Student: I have two sequences here, a target and a nanobody meant to bind it. What is the target?
Target: MILLKNISYKYSQSSRYALNHISIDFKKSEFVSIIGHNGSGKSTLVKIIMGILTPTEGEVYIDGEKVTEENYQTIRDKFSIVFQNPDNQFVGATVEDDVAFGLENRGVPHETMKEKVELALKEVGMWEFRTHEPHRLSGGQKQRVAIAGALVTNPDVLIMDESTSMLDPIGRRDILSLLKEIHKKRDTTIIYITHDLTEIEDSDYAYVMNKGEIASEGKVYEIYEDTDVLKESNLVLPFNIELSEALMQGEYMSYEELVKRL
Starting binder: QVQLVESGGGLVQPGGSLRLSCVASGFTVSDYTMNWFRQAPGKEREFVAGVTRGAGNTYYADSVKGRFTVSRDDAKNTVYLQMNSLKPEDTGVYYCKRRYGSSGPPLWGQGTQVTVSS

Backbone model:
């Protein structure tokens, strides 16, 4: 569990706050989405969660323990992150070497490392590519390998930082399906960061960020009901929400509710 | 009966303060995102501030950020708008709105008049 209590943050070079009184409770073993456009504060929020930045105001708690400079190192070891650009994440000459890199930094014995790497690559469907050079993989395959490398240490929290934004639509759907399967099998908390409202369908809970504030929160269907806020946040509405608004004069209805009223 | 009743409006000088209240009846206020809107004479209704369901995260229109504070008192089933450093352009009728929900269309209060004038 990660608890943010009234988090505000101002960069020393700026007169305005990048984050302004944000309260979030990331529950254990949840799939939580954070949605917002560039400049909404998502990147600053990630840095606060990971302990890279100290909040200007408010407090961060992880598993009930307040985050301080004294415990920052231990807390950092609970997280893994998959970044937006697949090419910027590889350090190994082969797929298996790259996945193994995270375990090498933790002093894992060689035989245990081989077992964990095999399981991780099989989980993401990349075992047959284990000896390939990462740079020759498709973008979707690269992100599958990055996910394996992030999961091989068995983290408490996996952060997906706009990790599908550079993929084509098929690749994005495939990665989201993979994350859903992983979430079903593990106790890992997933924090999925995106600007695309169509990608949050499988989330347990979601937060909409705009201008350093939380402008909407709730279960996915509750987010979709908040159409005025979504439009003010410069987010592209999914087609079914646009249709409901046009037909019902701004009232959101799920596909189920639309069918029932028709 | 499900309703929203605003109060606390009035006449105030520029630089003054007012606190608006929105009392909800017939539903639990923390189950919904609650918004404040305002309408000046001859203008369209505009968003002012909101408080999210659940944890109660707050958000503001740029024109009021830093001057207005929205809050929610779950025990009193009430939403507040603290308005500080009021300006003549803040003049208008202030409305409380319950966001959409599975229970039907958005719910509006009747409004309370705020006039900022010397």
């Amino acid at each position: 569990m990660i608890l943010l209590k009234n988090i505000s943050y101002k960069y020393s070079q700026s007169s305005r706050y990048a984050l302004n009184h944000i309260s979030i409770d990331f529950k254990k073993s949840e799939f939580v989405s954070i949605i917002g456009h560039n400049g909404s504060g998502k990147s600053t929020l990630v840095k606060i969660i990971m302990g890279i930045l100290t909040p200007t105001e408010g407090e961060v708690y992880i598993d009930g323990e307040k985050v301080t400079e004294e415990n920052y190192q231990t807390i950092r070891d609970k997280f893994s992150i998959v970044f937006q650009n697949p090419d910027n994440q590889f350090v190994g000459a082969t797929v298996e070497d790259d996945v193994a890199f995270g375990l090498e930094n933790r002093g894992v014995p060689h035989e245990t490392m081989k077992e964990k790497v095999e399981l991780a690559l099989k989980e993401v469907g990349m075992w047959e590519f284990r000896t390939h050079e990462p740079h020759r993989l498709s973008g979707g395959q690269k992100q599958r390998v990055a996910i394996a490398g992030a999961l091989v240490t068995n983290p408490d929290v996996l952060i997906m930082d706009e990790s599908t934004s550079m993929l084509d639509p098929i690749g994005r759907r495939d990665i989201l399906s993979l994350l859903k399967e992983i979430h079903k099998k593990r106790d890992t908390t997933i924090i999925y960061i995106t600007h695309d409202l169509t990608e949050i369908e499988d989330s347990d809970y979601a937060y909409v960020m705009n201008k350093g504030e939380i402008a909407s929160e709730g279960k996915v269907y509750e987010i979709y009901e908040d159409t005025d806020v979504l439009k003010e946040s410069n987010l592209v509405l999914p087609f079914n929400i646009e249709l409901s608004e046009a037909l019902m004069q701004g009232e959101y209805m799920s596909y189920e509710e639309l069918v029932k009223r028709l | 009966q499900v309703q929203l009743v605003e109060s606390g409006g009035g006449l105030v000088q520029p630089g003054g303060s007012l606190r608006l209240s929105c009392v909800a009846s017939g539903f639990t206020v923390s189950d919904y995102t609650m918004n404040w809107f305002r309408q000046a004479p001859g203008k369209e209704r505009e968003f002012v501030a909101g408080v999210t369901r659940g944890a109660g995260n707050t958000y503001y229109a740029d024109s009021v950020k830093g001057r207005f504070t929205v809050s929610r008192d779950d025990a009193k089933n009430t939403v507040y708008l603290q308005m500080n450093s009021l300006k003549p352009e803040d003049t208008g009728v202030y409305y409380c709105k319950r966001r959409y929900g599975s229970s039907g269309p958005p719910l509006w209060g009747q409004g309370t008049q705020v006039t900022v004038s010397s």

Tutor: It is the ATP-binding protein of an energy-coupling factor transport system from Staphylococcaceae, possibly one domain of it. Proteins of this kind use ATP to power the uptake of vitamins and other micronutrients.

Student: Where on it does the nanobody sit?

Tutor: On a patch built from strands around Ser23 and Ile24 and from Glu213 to Gly218, plus helices running from Tyr221 to Ser233. The patch is rich in acid: Glu213, Glu217, Glu222, Glu225, Asp226, Asp228 and Glu232. Between the acids lie small or greasy spots such as Ile214, Ala215 and Val229. In the starting design, the binder's Arg53, Lys65, Lys97 and Arg99 pair with acids there, while its Asp62 pairs with the target's Lys211. Binder numbers simply count along the chain. The structures and the binding outcomes alike are computed, not measured, so any of them may be mistaken.

Student: The first candidate makes two edits: asparagine 35 to arginine in CDR1, and tyrosine 59 to phenylalanine in CDR2. Asn35 has no steady contact with the target, and Tyr59 lies against the target's Glu213, Ala215 and Val229. Would I regret ordering this pair, binding-wise?

Tutor: No, binding is predicted to improve, so this becomes the parent. Arg35 now pairs with the target's Asp226, hydrogen-bonds to the backbone of Ala215 and rests against Val229. Phe59 touches Asn210, Glu213, Ala215 and Glu232. A positive charge facing an acid probably helps, but the edits came together, so neither can claim the gain.

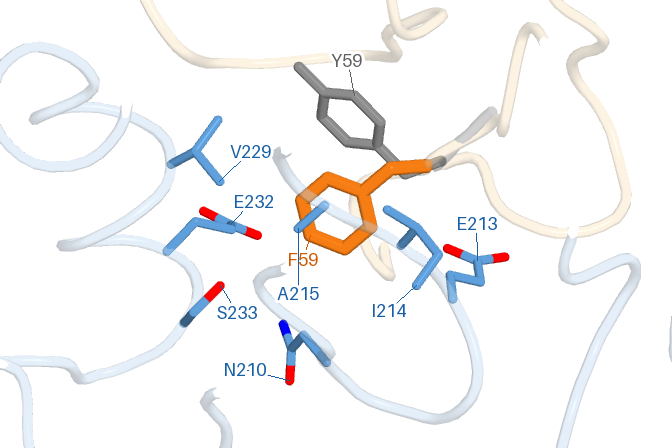
Close-up of tyrosine 59 to phenylalanine, old side chain gray, new one orange, with target residues including Glu213, Ala215 and Glu232 in blue. Dashes in these pictures mark polar contacts in a single prediction; a bond that most other predictions lack is treated as absent in the text.

Student: Next, asparagine 57 to serine in CDR2, with tyrosine 100 to methionine in CDR3. Should that pair be avoided?

Tutor: In the parent, Asn57 hydrogen-bonds to the target's Glu217 and to the backbone of Ser23, and touches Ile214. Tyr100 lies against Tyr221 and Glu225. And yes, avoid the pair: predicted binding drops sharply, and the parent stays. The model finds no binding arrangement it trusts, so the new contacts can't be read. Serine lacks asparagine's amide, which may matter here, but the methionine could be equally to blame.

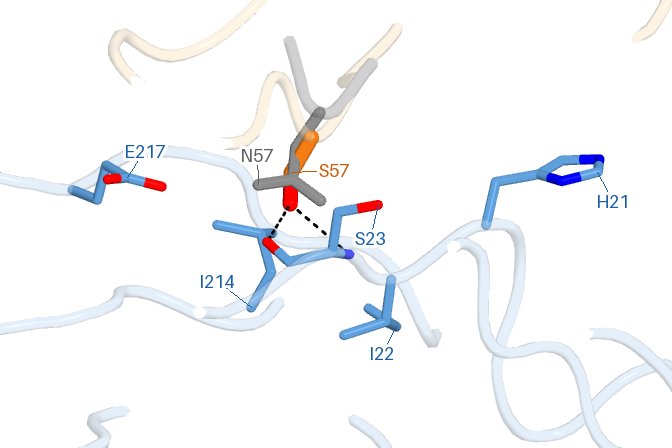
Close-up of asparagine 57 to serine, with the target's Ser23, Ile214 and Glu217 among the residues drawn.

Student: Serine 57 returns in the next candidate, this time alongside arginine 99 to glutamine in CDR3. Could these edits weaken the interaction with the target?

Tutor: Arg99 has plenty to lose. It pairs with the target's Asp226 and hydrogen-bonds to Ser216 and to the backbone of Glu217. Asn57 holds the same contacts as before. The prediction is a severe weakening, so the parent is unchanged. Again the complex isn't placed reliably. Glutamine is polar but uncharged, so it can't replace the charge pairing with Asp226; how much of the loss comes from that and how much from serine 57 is unresolved.

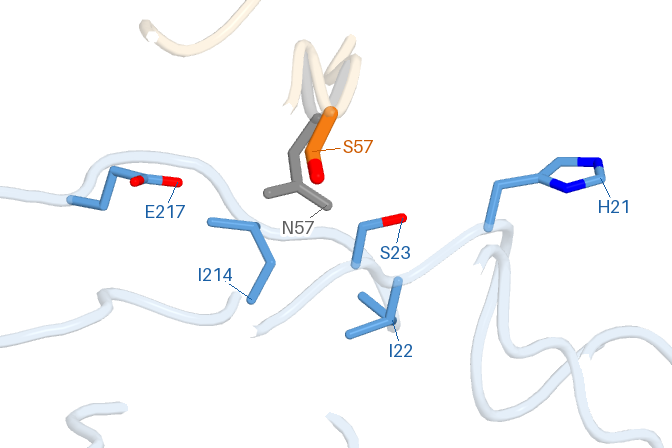
Close-up of asparagine 57 to serine, the variant laid onto the earlier design's pose, with the target's Ser23, Ile214 and Glu217 among the residues drawn.

Student: Now arginine 35 to lysine, plus serine 102 to histidine in CDR3. Arg35 has its charge pair with the target's Asp226, its hydrogen bond to Ala215's backbone and its contact with Val229, while Ser102 only grazes Glu222. Tell me what the edits do to affinity for the target.

Tutor: They lower it, by prediction, though without the collapse of the previous two candidates. The parent stays. Lys35 keeps the charge pair with Asp226 but loses the other two contacts. His102 makes only slight contact with Glu225 and Glu251. Lysine carries the same charge as arginine but has fewer groups for hydrogen bonding, which may be part of the cost; the histidine's share is unknown.

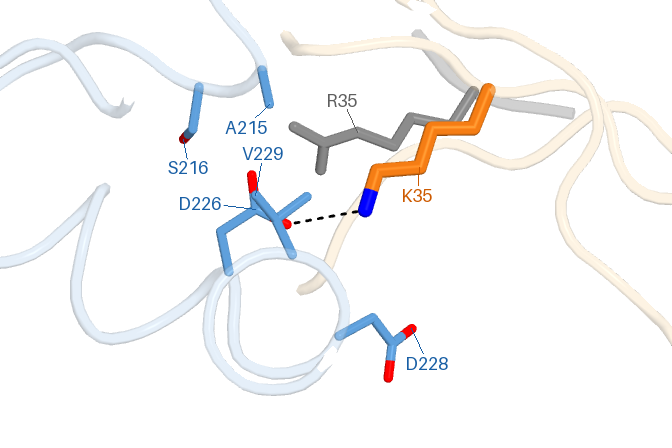
Close-up of arginine 35 to lysine, with the target's Ala215, Asp226 and Val229 among the residues drawn.

Student: Then arginine 35 to methionine, with nothing else changed. Would it strengthen how the binder grips the target?

Tutor: No, the grip is predicted to weaken badly, and the parent carries on. Met35 has no steady contact with the target, so the links to Asp226, Ala215 and Val229 all go. Methionine is long but uncharged, so it can't pair with an acid. As a single edit, this is the clearest evidence that arginine 35 matters in the model.

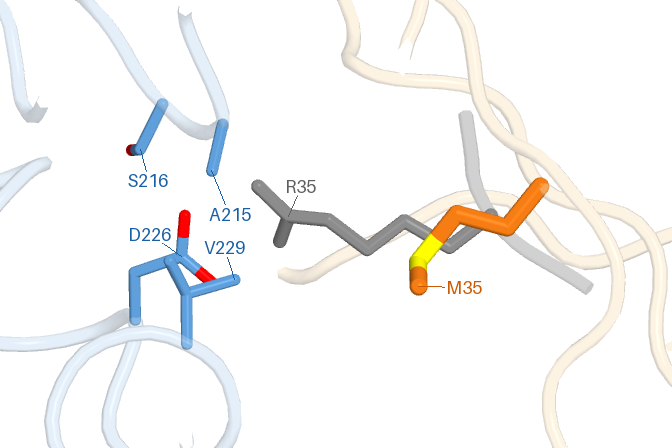
Close-up of arginine 35 to methionine, with the target's Ala215, Ser216, Asp226 and Val229 drawn.

Student: Two CDR2 edits follow: asparagine 57 to arginine and phenylalanine 59 to serine. Asn57 still bonds with the target's Ser23 and Glu217, and Phe59 still lies against Asn210, Glu213, Ala215 and Glu232. Is this one I'd regret ordering?

Tutor: Probably; predicted binding gets far worse, and the parent holds its place. No trustworthy arrangement emerges, so there are no new contacts to interpret. Serine is much smaller than phenylalanine and has no ring, so it likely leaves that surface poorly covered. Arginine 57 changed at the same time, so the blame can't be divided.

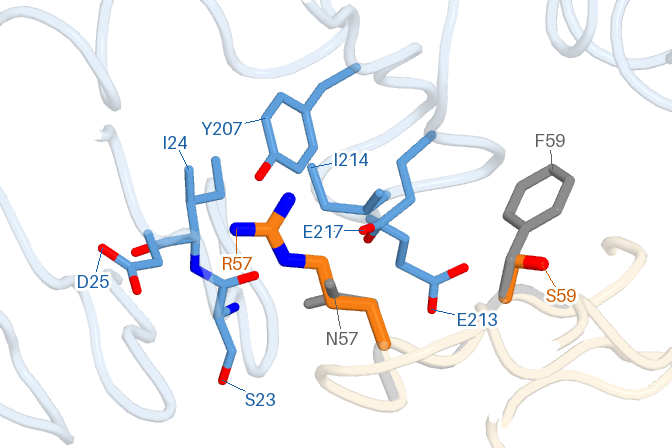
Close-up of asparagine 57 to arginine and phenylalanine 59 to serine, the variant laid onto the earlier design's pose, with the target's Ser23, Glu213, Ile214 and Glu217 among the residues drawn.

Student: What about arginine 35 to phenylalanine with glycine 101 to threonine in CDR3? Should these be avoided?

Tutor: Arg35 makes the three contacts already described, and Gly101 just brushes the target's Glu222. Yes, avoid them together: binding is predicted to fall steeply. The parent remains. The model can't settle on how this version binds. Phenylalanine, like methionine, has no charge to offer Asp226, which fits the loss, though threonine 101 may contribute.

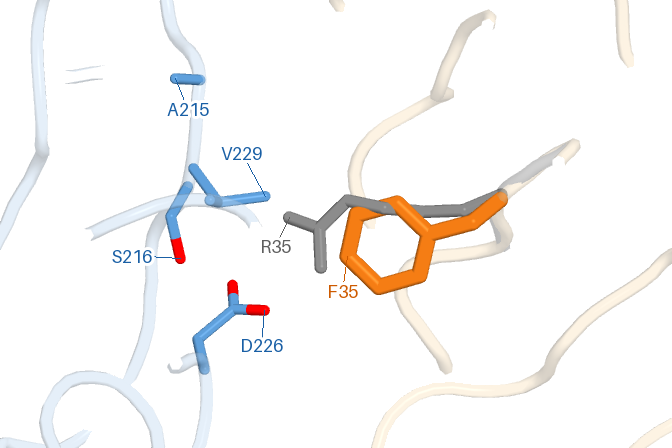
Close-up of arginine 35 to phenylalanine, the variant laid onto the earlier design's pose, with the target's Ala215, Ser216, Asp226 and Val229 drawn.

Student: Phenylalanine 59 to isoleucine comes alone. Could it weaken the interaction with the target, given that Phe59 lies against Asn210, Glu213, Ala215 and Glu232?

Tutor: Yes, and by a wide margin in the prediction, so the parent is kept. The binding arrangement is uncertain here too. Isoleucine is still greasy, so greasiness alone doesn't seem to be enough; the likely loss is the broad aromatic ring. This time no second edit confuses the picture.

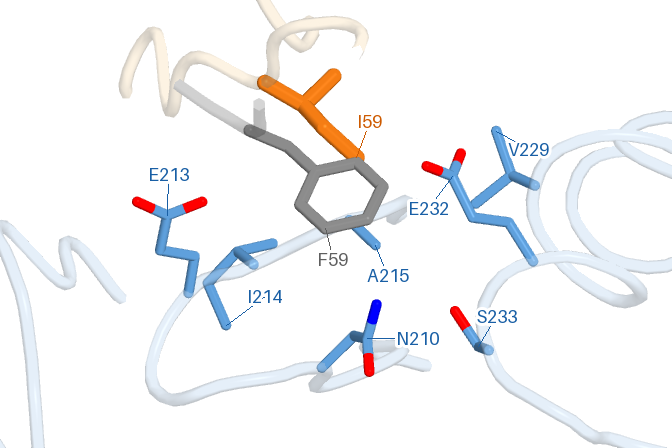
Close-up of phenylalanine 59 to isoleucine, with the target's Asn210, Glu213, Ala215 and Glu232 among the residues drawn.

Student: Next come asparagine 57 to glycine and glycine 101 to tyrosine. Tell me what they do to affinity for the target.

Tutor: Asn57 holds its bonds to the target's Ser23 and Glu217, while Gly101 has only that faint touch on Glu222. The pair is predicted to lower affinity greatly, leaving the parent in place. No dependable contacts come out of the model. Glycine has no side chain to make Asn57's bonds, a plausible part of the loss. Whether the bulky tyrosine also hurts can't be told.

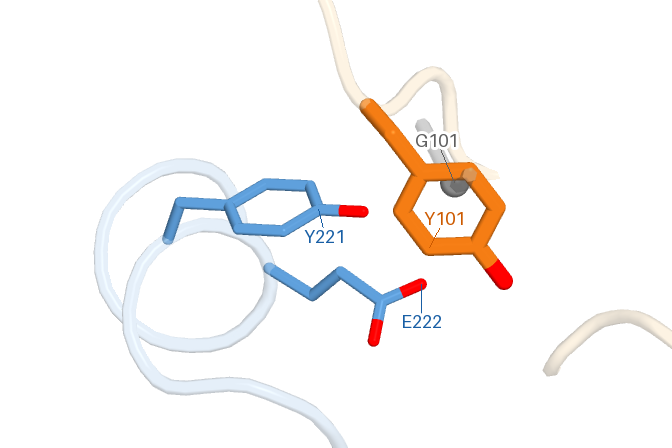
Close-up of glycine 101 to tyrosine, the variant laid onto the earlier design's pose, with the target's Tyr221 and Glu222 drawn.

Student: Then threonine 52 to arginine in CDR2, with arginine 99 to histidine. Thr52 hydrogen-bonds to the target's Glu217, and Arg99 has its pair with Asp226 and its bonds to Ser216 and Glu217. Would the edits strengthen the grip?

Tutor: No, the predicted grip is much weaker, and the parent survives. Once more the model gives no reliable placement. Histidine is shorter than arginine and mostly uncharged at neutral pH, so it is probably a poorer partner for Asp226. The part played by arginine 52 stays open.

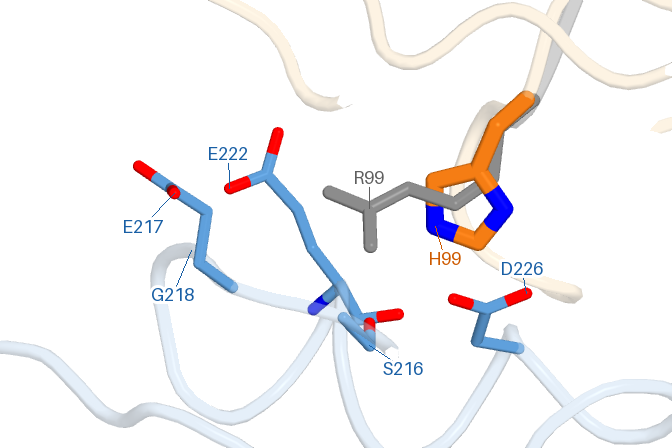
Close-up of arginine 99 to histidine, the variant laid onto the earlier design's pose, with the target's Ser216, Glu217, Glu222 and Asp226 among the residues drawn.

Student: Arginine 35 back to asparagine, together with asparagine 57 to isoleucine: would I regret ordering that?

Tutor: At stake are Arg35's links to the target's Asp226, Ala215 and Val229, and Asn57's to Ser23, Ile214 and Glu217. You probably would, since binding is predicted to be far worse. The parent stays, and the new interface can't be read with confidence. Isoleucine can't form side-chain hydrogen bonds, and asparagine 35 lacks arginine's charge. Either could account for the drop.

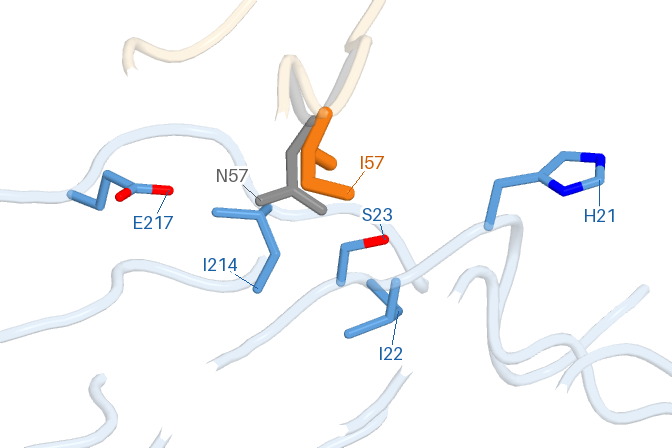
Close-up of asparagine 57 to isoleucine, the variant laid onto the earlier design's pose, with the target's Ser23, Ile214 and Glu217 among the residues drawn.

Student: Now a single edit, glycine 101 to serine, where the glycine only skims the target's Glu222. Should it be avoided?

Tutor: No, it is predicted to boost binding by a large margin, and it becomes the new parent. Ser101 sits more firmly against Glu222. Nearby, Arg99 gains a charge pair with Glu222 and Tyr100 also touches it, while Lys97 loses its pair with Asp228. Serine's small polar side chain may suit this acidic spot, but these contacts don't fully explain so large a gain.

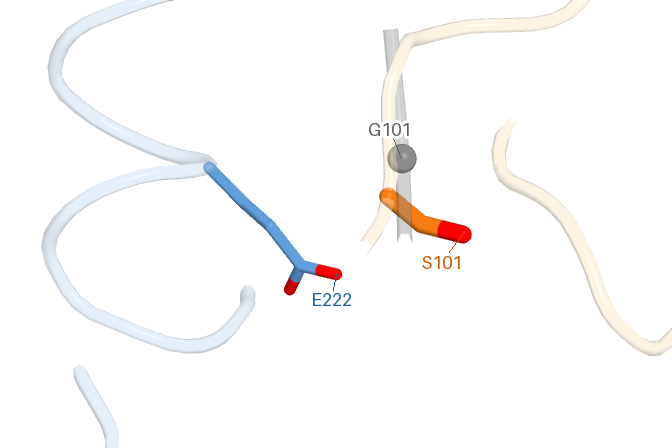
Close-up of glycine 101 to serine, with the target's Glu222 drawn.

Student: On that parent, arginine 35 to phenylalanine is combined with arginine 99 to asparagine. Arg99 now pairs with both Glu222 and Asp226 of the target, besides its bonds to Ser216 and Glu217. Could the edits weaken the interaction?

Tutor: Yes, very much so in the prediction, and the parent is retained. The binder settles in a different position. Phe35 has no steady contact there, and Asn99 hydrogen-bonds to Tyr205 and touches Glu217. Two positive charges have left an acidic surface, which probably hurts, though the two losses can't be separated.

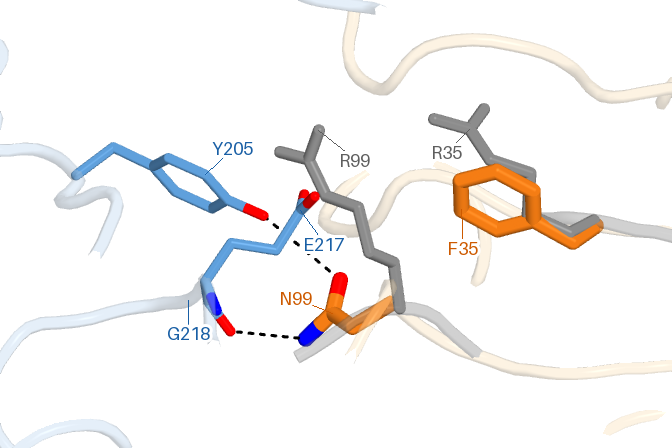
Close-up of arginine 99 to asparagine and arginine 35 to phenylalanine, the old binder laid onto the new pose, with the target's Tyr205, Glu217 and Gly218 drawn.

Student: Two CDR2 edits next: alanine 55 to leucine and threonine 58 to isoleucine. Ala55 has a slight touch on the target's Ser23, and Thr58 on Glu213 and Ile214. Tell me what they do to affinity.

Tutor: They raise it, by prediction, and the pair is carried forward as the parent. Leu55 now rests against Ser23 and Ile24, while Ile58 touches no more than threonine did. Phe47 gives up a contact with Glu232. Leucine's larger greasy side chain probably suits Ile24, but isoleucine 58 arrived with it, so the credit is shared.

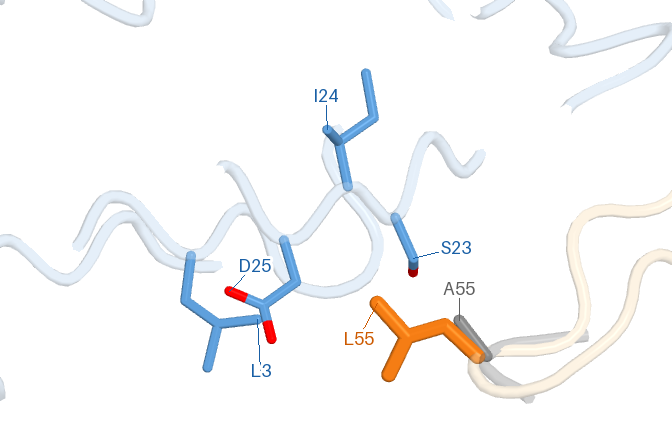
Close-up of alanine 55 to leucine, with the target's Leu3, Ser23, Ile24 and Asp25 drawn.

Student: And leucine 55 to aspartate with serine 101 to asparagine? Leu55 touches the target's Ser23 and Ile24, and Ser101 lightly meets Glu222. Would this strengthen the grip?

Tutor: No, it is predicted to weaken it, so the parent stands. Asp55 keeps Ser23 but loses Ile24, and sits near Glu217, another negative charge. That repulsion is a likely cost. Asn101 does touch Glu222 more firmly, so that contact alone doesn't secure better binding.

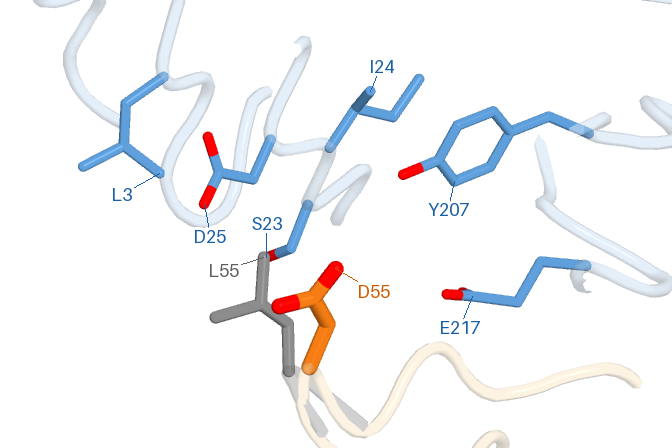
Close-up of leucine 55 to aspartate, with the target's Ser23, Ile24 and Glu217 among the residues drawn.

Student: So which design is the overall best?

Tutor: The parent with arginine 35, leucine 55, isoleucine 58, phenylalanine 59 and serine 101. Its binding is predicted to be far better than the starting design's, with a confidently modelled interface.
Final binder: QVQLVESGGGLVQPGGSLRLSCVASGFTVSDYTMRWFRQAPGKEREFVAGVTRGLGNIFYADSVKGRFTVSRDDAKNTVYLQMNSLKPEDTGVYYCKRRYSSSGPPLWGQGTQVTVSS

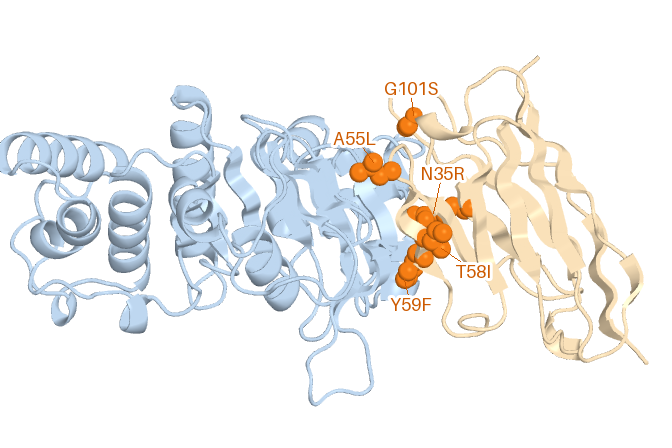
The whole final complex, target pale blue and binder pale orange, with the side chains that differ from the start as orange spheres.

Student: What does this target want from a binder, then?

Tutor: Above all, the predictions favor positive charge facing its acids. Position 35 wants arginine for Asp226: methionine alone costs a great deal, and lysine, tested with a second edit, also falls short. Arginine 99 looks just as valuable beside Glu222 and Asp226, although glutamine, histidine and asparagine were each tried there only in company.

Position 59 wants an aromatic ring over Glu213 and Ala215. Isoleucine alone fails, while the choice between tyrosine and phenylalanine is unsettled. Position 57 appears to want asparagine for Ser23 and Glu217; serine, arginine, glycine and isoleucine all coincide with large losses, but never as lone edits.

At position 101, small serine beats glycine on its own, while threonine, tyrosine and asparagine appear only in losing pairs. At position 55, a greasy leucine near Ile24 is favored, with isoleucine 58 sharing the credit. Avoid uncharged replacements for arginine 35, a non-aromatic side chain at 59 and, more tentatively, an acid at 55 near Glu217. Arg53, Asp62 and Lys65 also make charge pairs in the final model, so keeping them is sensible, though no edit tests them.